Nanobody mutations at the surface of a CdiI immunity protein

The target is a CdiI immunity protein domain-containing protein from Ancalomicrobiaceae, possibly a single domain of it. Its site combines an acidic loop with an adjoining, partly hydrophobic helical surface. The structures and binding outcomes described here are all computed, and none is measured.

Target sequence: MKIPPYFQRASEGFYQGALEYGGHTVEDCVGFGVGSVPQSQCPTLLEWLDFLIASPPEVVAEAWSSLRCEYDWEDPEFIRDILRQMRELCAHRVATGGGGMPG

Starting nanobody sequence: QVQLQESGGGLVQAGGSLRLSCTYSGQTISLAILGWFRQAPGKERETVATIRPLSGTAQYADAVKGRFTISRDNAKDTVYLEMNSLKPEDTAVYYCASADASRRSKEFDNWGQGTQVTVSS

Folding the sequences together gives this model.
Amino acid sequence: MKIPPYFQRASEGFYQGALEYGGHTVEDCVGFGVGSVPQSQCPTLLEWLDFLIASPPEVVAEAWSSLRCEYDWEDPEFIRDILRQMRELCAHRVATGGGGMPG
Amino acid sequence: QVQLQESGGGLVQAGGSLRLSCTYSGQTISLAILGWFRQAPGKERETVATIRPLSGTAQYADAVKGRFTISRDNAKDTVYLEMNSLKPEDTAVYYCASADASRRSKEFDNWGQGTQVTVSS
């Protein structure tokens, strides 16, 4: 599946070892990735995330597997839960203009 | 490695209540499906309750719905089973276990030692 650059960027908060050795939660990693997406691209990322979250399981899994990400998660419902967290933060950034988020 | 330790088992009268705890030590439990299982003598091990990571969605065996509640406390690395309205048929060794939620196959491959629950009539 072809991956938009802003989705690839959002996924990069899940860097190698972040959960195992970095002491980070999923919420932290979502913050690192989504927080690094340029503010001007957040509305478009939000639309992409809404599309994926509503997609059939095979589309969700294919989208994640198409990323360059160290976390090669397979389960569509687990991935969908990750996408929902990304979506929540992305929607917050759209609503607030990106204020208060760590970079 | 994930290591699991159950506690809270014991002898209780029918109609009574008991709270089991299972404490984890390991890398990250935030990605784990956590579960309680039980095995009575001469019977196969059966699922009692599971709880998903992230969403926190719980599933229960029909035999325990409305009587048992699974919960998790990630800050304490602990999963609980509140057991109410206990019946003699709930008598079993109870095990906690975990599985990697991110995989297509949900194999519970980390198991505790078990704790005995005995419900007298």

Numbering is sequential along each chain and follows no antibody scheme. Initially, binder L31 (CDR1), P53 and L54 (CDR2), and A101 and S102 (CDR3) gather around target F78. Binder R52, R103 and K106 form salt bridges to the loop spanning target D72 to D75. Each candidate is compared with the baseline, the best design up to that point.

1. The mutations L31I, D100S and S102L rank far worse than the starting design, and no reliable complex is predicted. Binder L31 and S102 both rest against target F78 in the baseline, while D100 has no stable contact. Reshaping the side chains around that ring may disturb the fit, but the three effects cannot be separated.

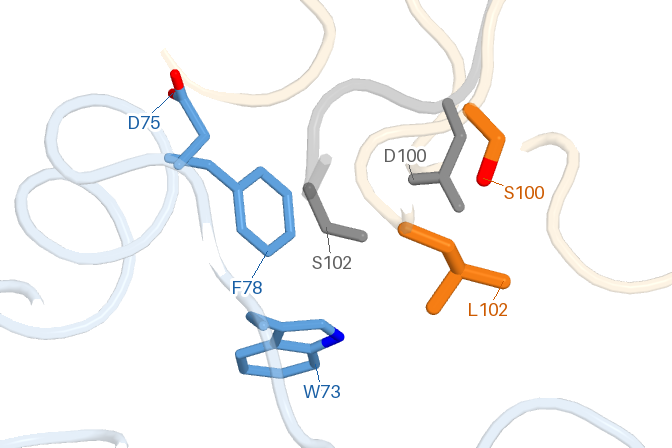
Binder S102L and D100S overlaid on the baseline pose near target W73, D75 and F78, with old side chains gray, new ones orange and target residues blue. Only one of the repeated predictions is pictured each time, with dashes for its possible hydrogen bonds; the discussion ignores those that don't recur across predictions.

2. With L31R and R103Q, computed binding goes down sharply, and the pose becomes uncertain. The first puts a charge where leucine meets target F78. The second removes the charge that pairs with target D72 and E74. Either mismatch could be responsible.

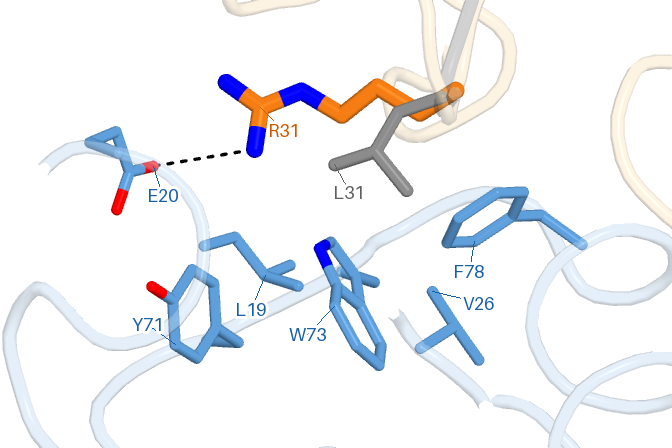
Binder L31R among target residues including L19, V26, W73 and F78.

3. T57D scores level with the baseline and is not retained. Neither threonine nor aspartate at this CDR2 position makes a lasting contact with the target, which probably explains the indifference.

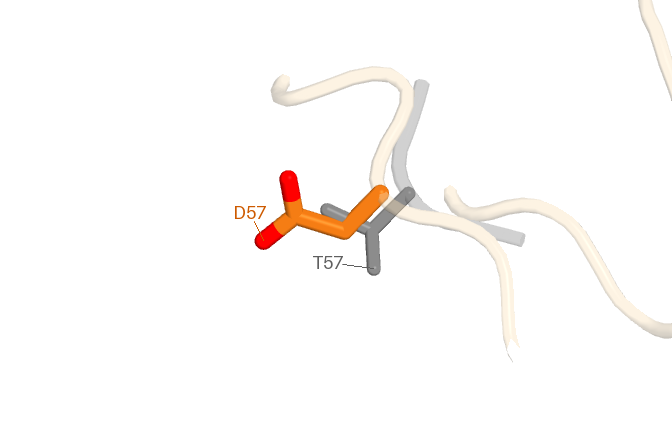
Binder T57D, with no target residue near enough to be drawn.

4. The candidate carrying R103K, R104H and K106R is far inferior by the score and has no dependable pose. In the baseline, these CDR3 residues engage target D72, E74 and D75. Positions 103 and 106 stay positive, so side-chain geometry may matter as well as charge, although the histidine could also be at fault.

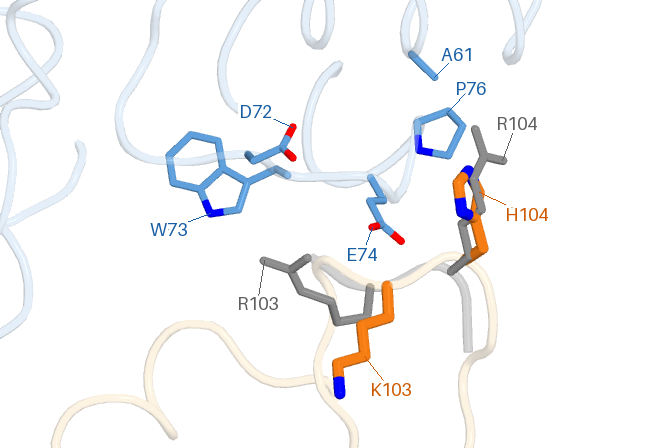
Binder R103K and R104H near target D72, W73, E74 and P76.

5. A101G with S102L scores far below the baseline, and the binder cannot be placed with confidence. Binder S102 normally lies against target W73 and F78 while its backbone hydrogen-bonds to those of E74 and D75. Leucine, also present in candidate 1, may be too bulky for so close an approach.

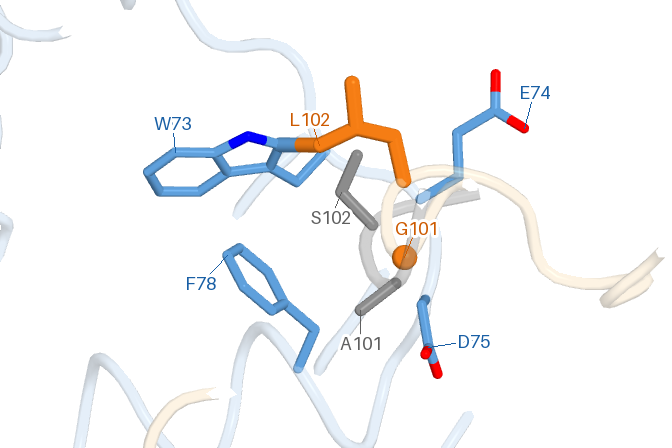
Binder S102L and A101G beside target W73, E74, D75 and F78.

6. For A101G with R104N, computed binding goes up, and the pair enters the baseline. Glycine only grazes target D75 and F78, whereas alanine packs against F78. Asparagine preserves both the packing and the backbone hydrogen bond to target E74, so position 104 appears not to need a charge. These contacts do not explain the gain, but tolerance of glycine here points to leucine as the problem in candidate 5.

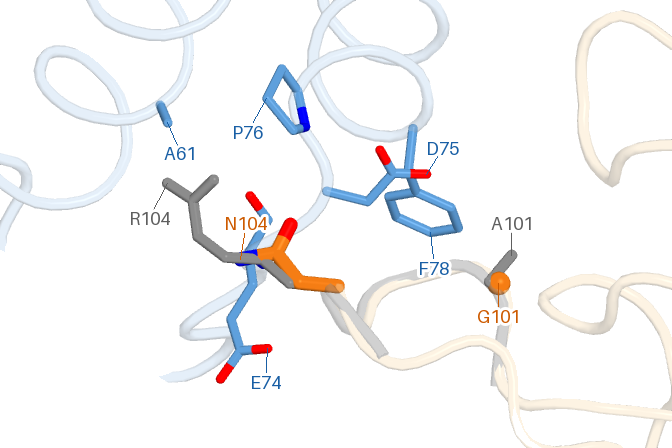
Binder R104N and A101G with target E74, D75, P76 and F78.

7. Combining L54S and R103I is computed to be highly unfavorable, leaving no credible pose. Serine is too small and polar to reproduce the packing of binder L54 against target V26, F78, D81 and I82. Isoleucine cannot supply the arginine's salt bridge to E74 or its hydrogen bond to the D72 backbone. Both losses may contribute.

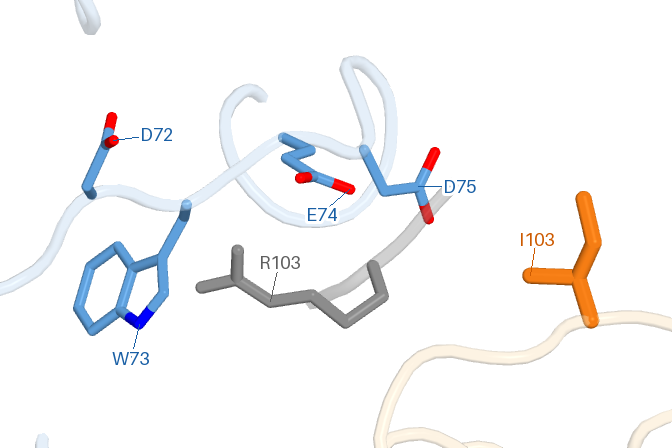
Binder R103I superimposed on the baseline pose beside target D72, W73, E74 and D75.

8. S55Y, G101E and S102T together rank far worse, with the binding mode unresolved. Tyrosine adds bulk where serine just brushes target D81, glutamate brings a negative charge toward target D75, and threonine enlarges the residue facing W73 and F78. Crowding or repulsion is plausible, but no single mutation can be blamed.

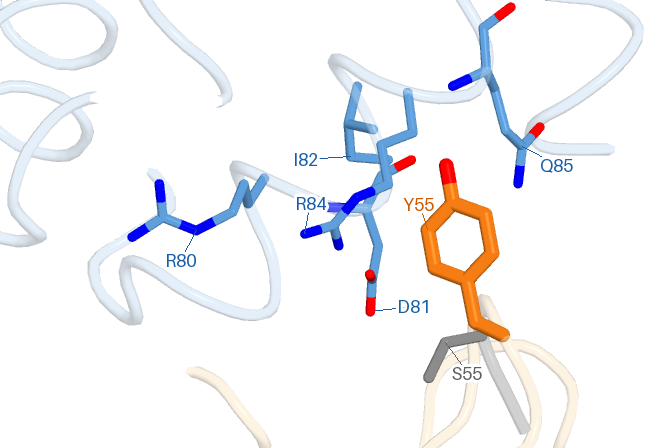
Binder S55Y placed on the baseline pose near target R80, D81, I82, R84 and Q85.

9. S102T alone scores above the baseline and is carried forward. Threonine keeps serine's backbone hydrogen bonds to target E74 and D75 and its packing against W73 and F78. The added methyl group may fill the space beside these rings more snugly. The decline in candidate 8 therefore probably involves its other mutations.

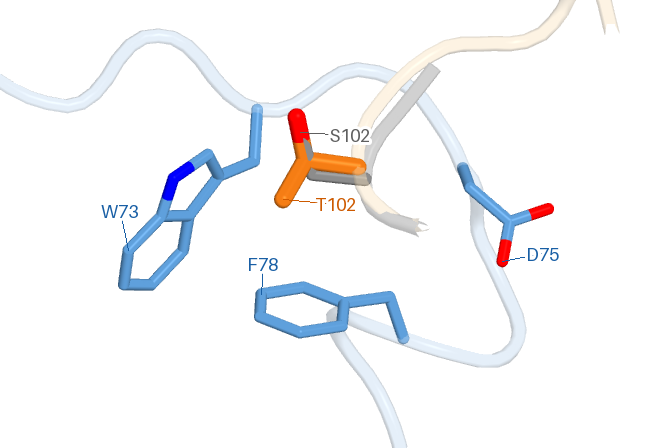
Binder S102T beside target W73, D75 and F78.

10. L31Y is inferior by the score, so leucine stays. Tyrosine retains the contact with target F78 and also reaches V26, so lost contacts do not account for the result. Its larger, more rigid and more polar side chain may suit this hydrophobic patch less well.

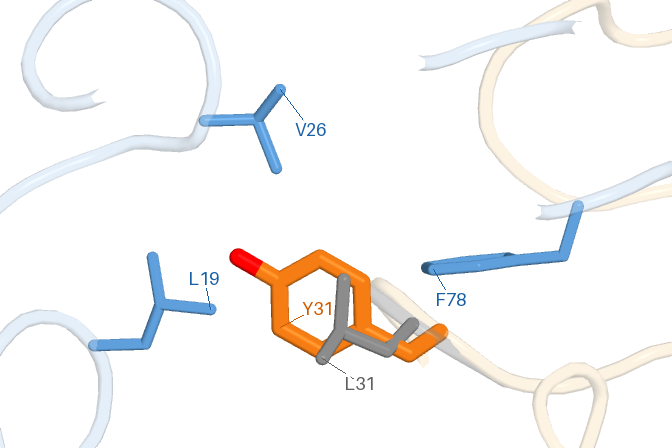
Binder L31Y with target L19, V26 and F78.

11. The combination of P53V, T57D and the reversion G101A ranks better and becomes the baseline. Valine gives up proline's contact with target F78, aspartate sits near the like-charged target D81, and alanine, like glycine, only skims D75 and F78. Binder L31, however, now also packs against target L19. A shift in the loops may underlie the gain, which cannot be assigned to one mutation.

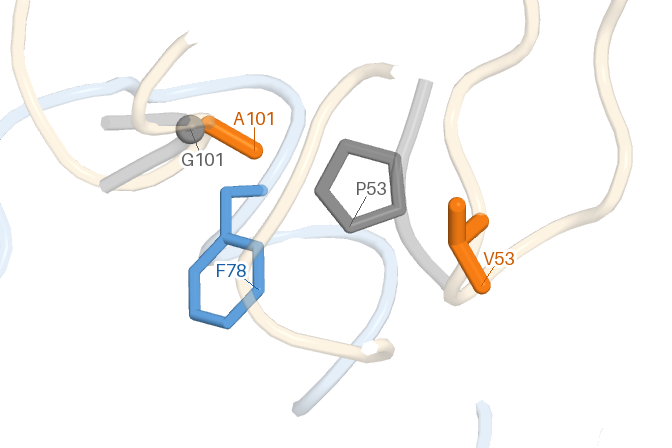
Binder G101A and P53V near target F78.

12. T102P sends computed binding steeply down, and no trustworthy pose emerges. Proline lacks an amide hydrogen and restricts the backbone. It probably disrupts the main-chain pairing that threonine makes with target E74 and D75.

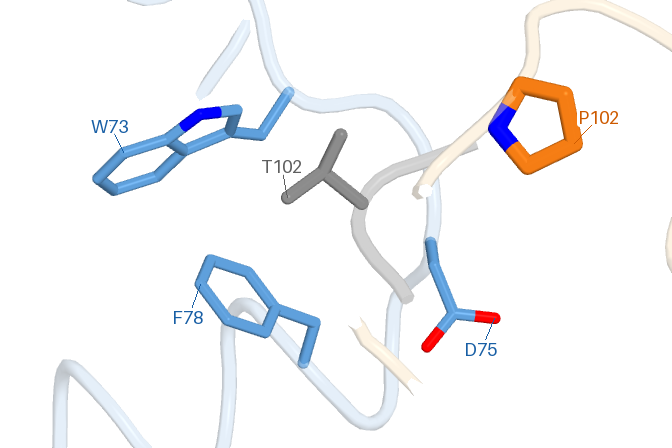
Binder T102P overlaid on the baseline pose at target W73, D75 and F78.

13. R52Y scores far below the baseline. Tyrosine packs against target D75 and hydrogen-bonds to it, and binder S55 gains a hydrogen bond to target D81, but the arginine's salt bridge to D75 is gone. Neutral contacts seem a poor substitute for charge pairing at this acidic loop.

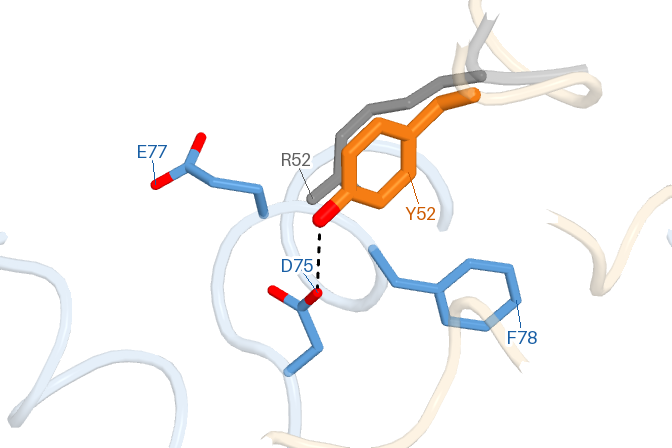
Binder R52Y near target D75, E77 and F78.

14. A101H is computed to be strongly unfavorable and yields no well-defined complex. Alanine makes only glancing contact with target D75 and F78, yet there may be little room for a ring. This fits the other variants: glycine is tolerated, while glutamate appears only in a low-ranking candidate.

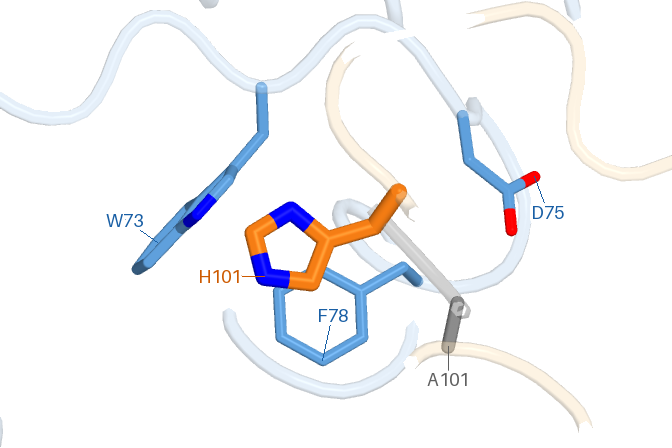
Binder A101H beside target W73, D75 and F78.

15. With R52K and R103Q, the candidate ranks far worse and its placement is uncertain. Lysine keeps the charge facing target D75 but has a shorter reach and fewer hydrogen-bond donors than arginine. Glutamine cannot form salt bridges to target D72 and E74. Since the mutations come together, the tolerance for lysine at 52 remains unknown.

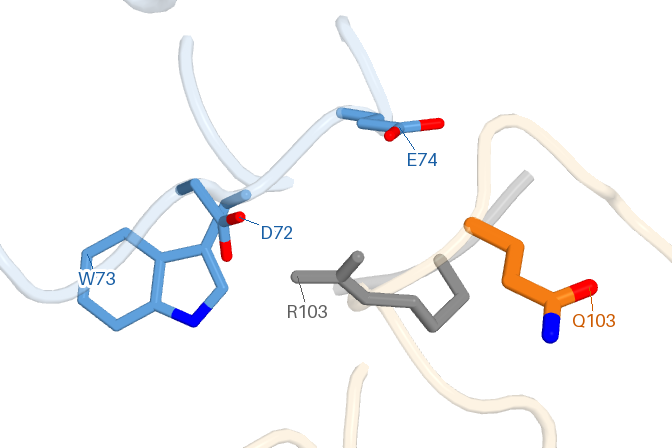
Binder R103Q with target D72, W73 and E74.

16. Under T102L, computed binding goes down markedly. Leucine only lightly contacts target W73 and E74, losing the backbone hydrogen bonds and the packing on F78. Binder L31 leaves target L19 and F78, and R103 loses its hydrogen bond to the D72 backbone. New contacts from binder I29 to target L19 and E20, and from S30 to W73, do not compensate. The larger side chain appears to displace the binder, consistent with candidates 1 and 5.

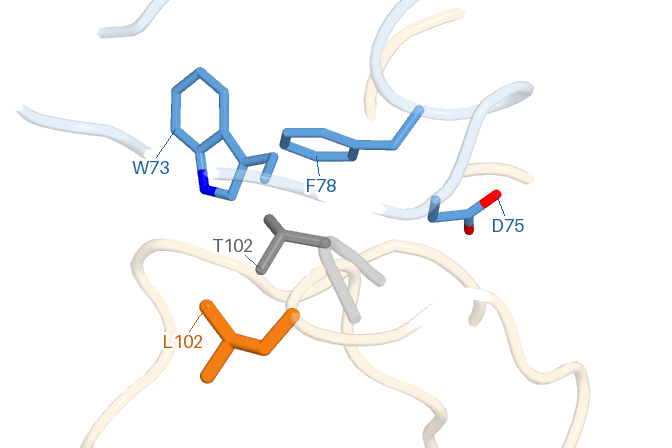
Binder T102L beside target W73, D75 and F78.

The best design overall is candidate 11, which differs from the start by P53V, T57D, S102T and R104N. It ranks far better than the starting nanobody, and its interface is predicted with confidence.

Final nanobody sequence: QVQLQESGGGLVQAGGSLRLSCTYSGQTISLAILGWFRQAPGKERETVATIRVLSGDAQYADAVKGRFTISRDNAKDTVYLEMNSLKPEDTAVYYCASADATRNSKEFDNWGQGTQVTVSS

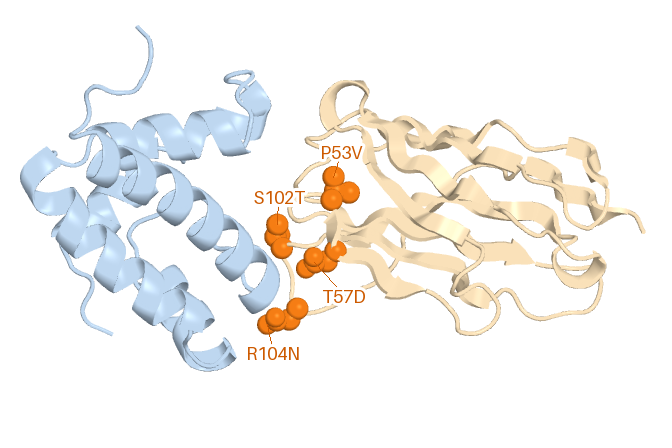
The whole final complex, with the target pale blue, the binder pale orange and side chains that differ from the start shown as orange spheres.

The predictions favor a binder that pairs its backbone with the target's acidic loop, surrounds that loop with positive charge and covers F78 with aliphatic side chains. Binder position 102 needs a small residue able to hydrogen-bond through its backbone to target E74 and D75, with threonine preferred to serine. Position 101 should also stay small, while 104 accepts neutral asparagine.

Arginine is favored at binder 52, opposite target D75. The models also support keeping R103 against D72 and E74, K106 against D75, and L54 on the patch around V26, F78 and I82, although these three are changed only in combinations. At binder 31, leucine suits target L19 and F78 better than tyrosine does. The changes to avoid are leucine or proline at 102, bulk at 101, and trading the salt bridge at 52 for neutral contacts.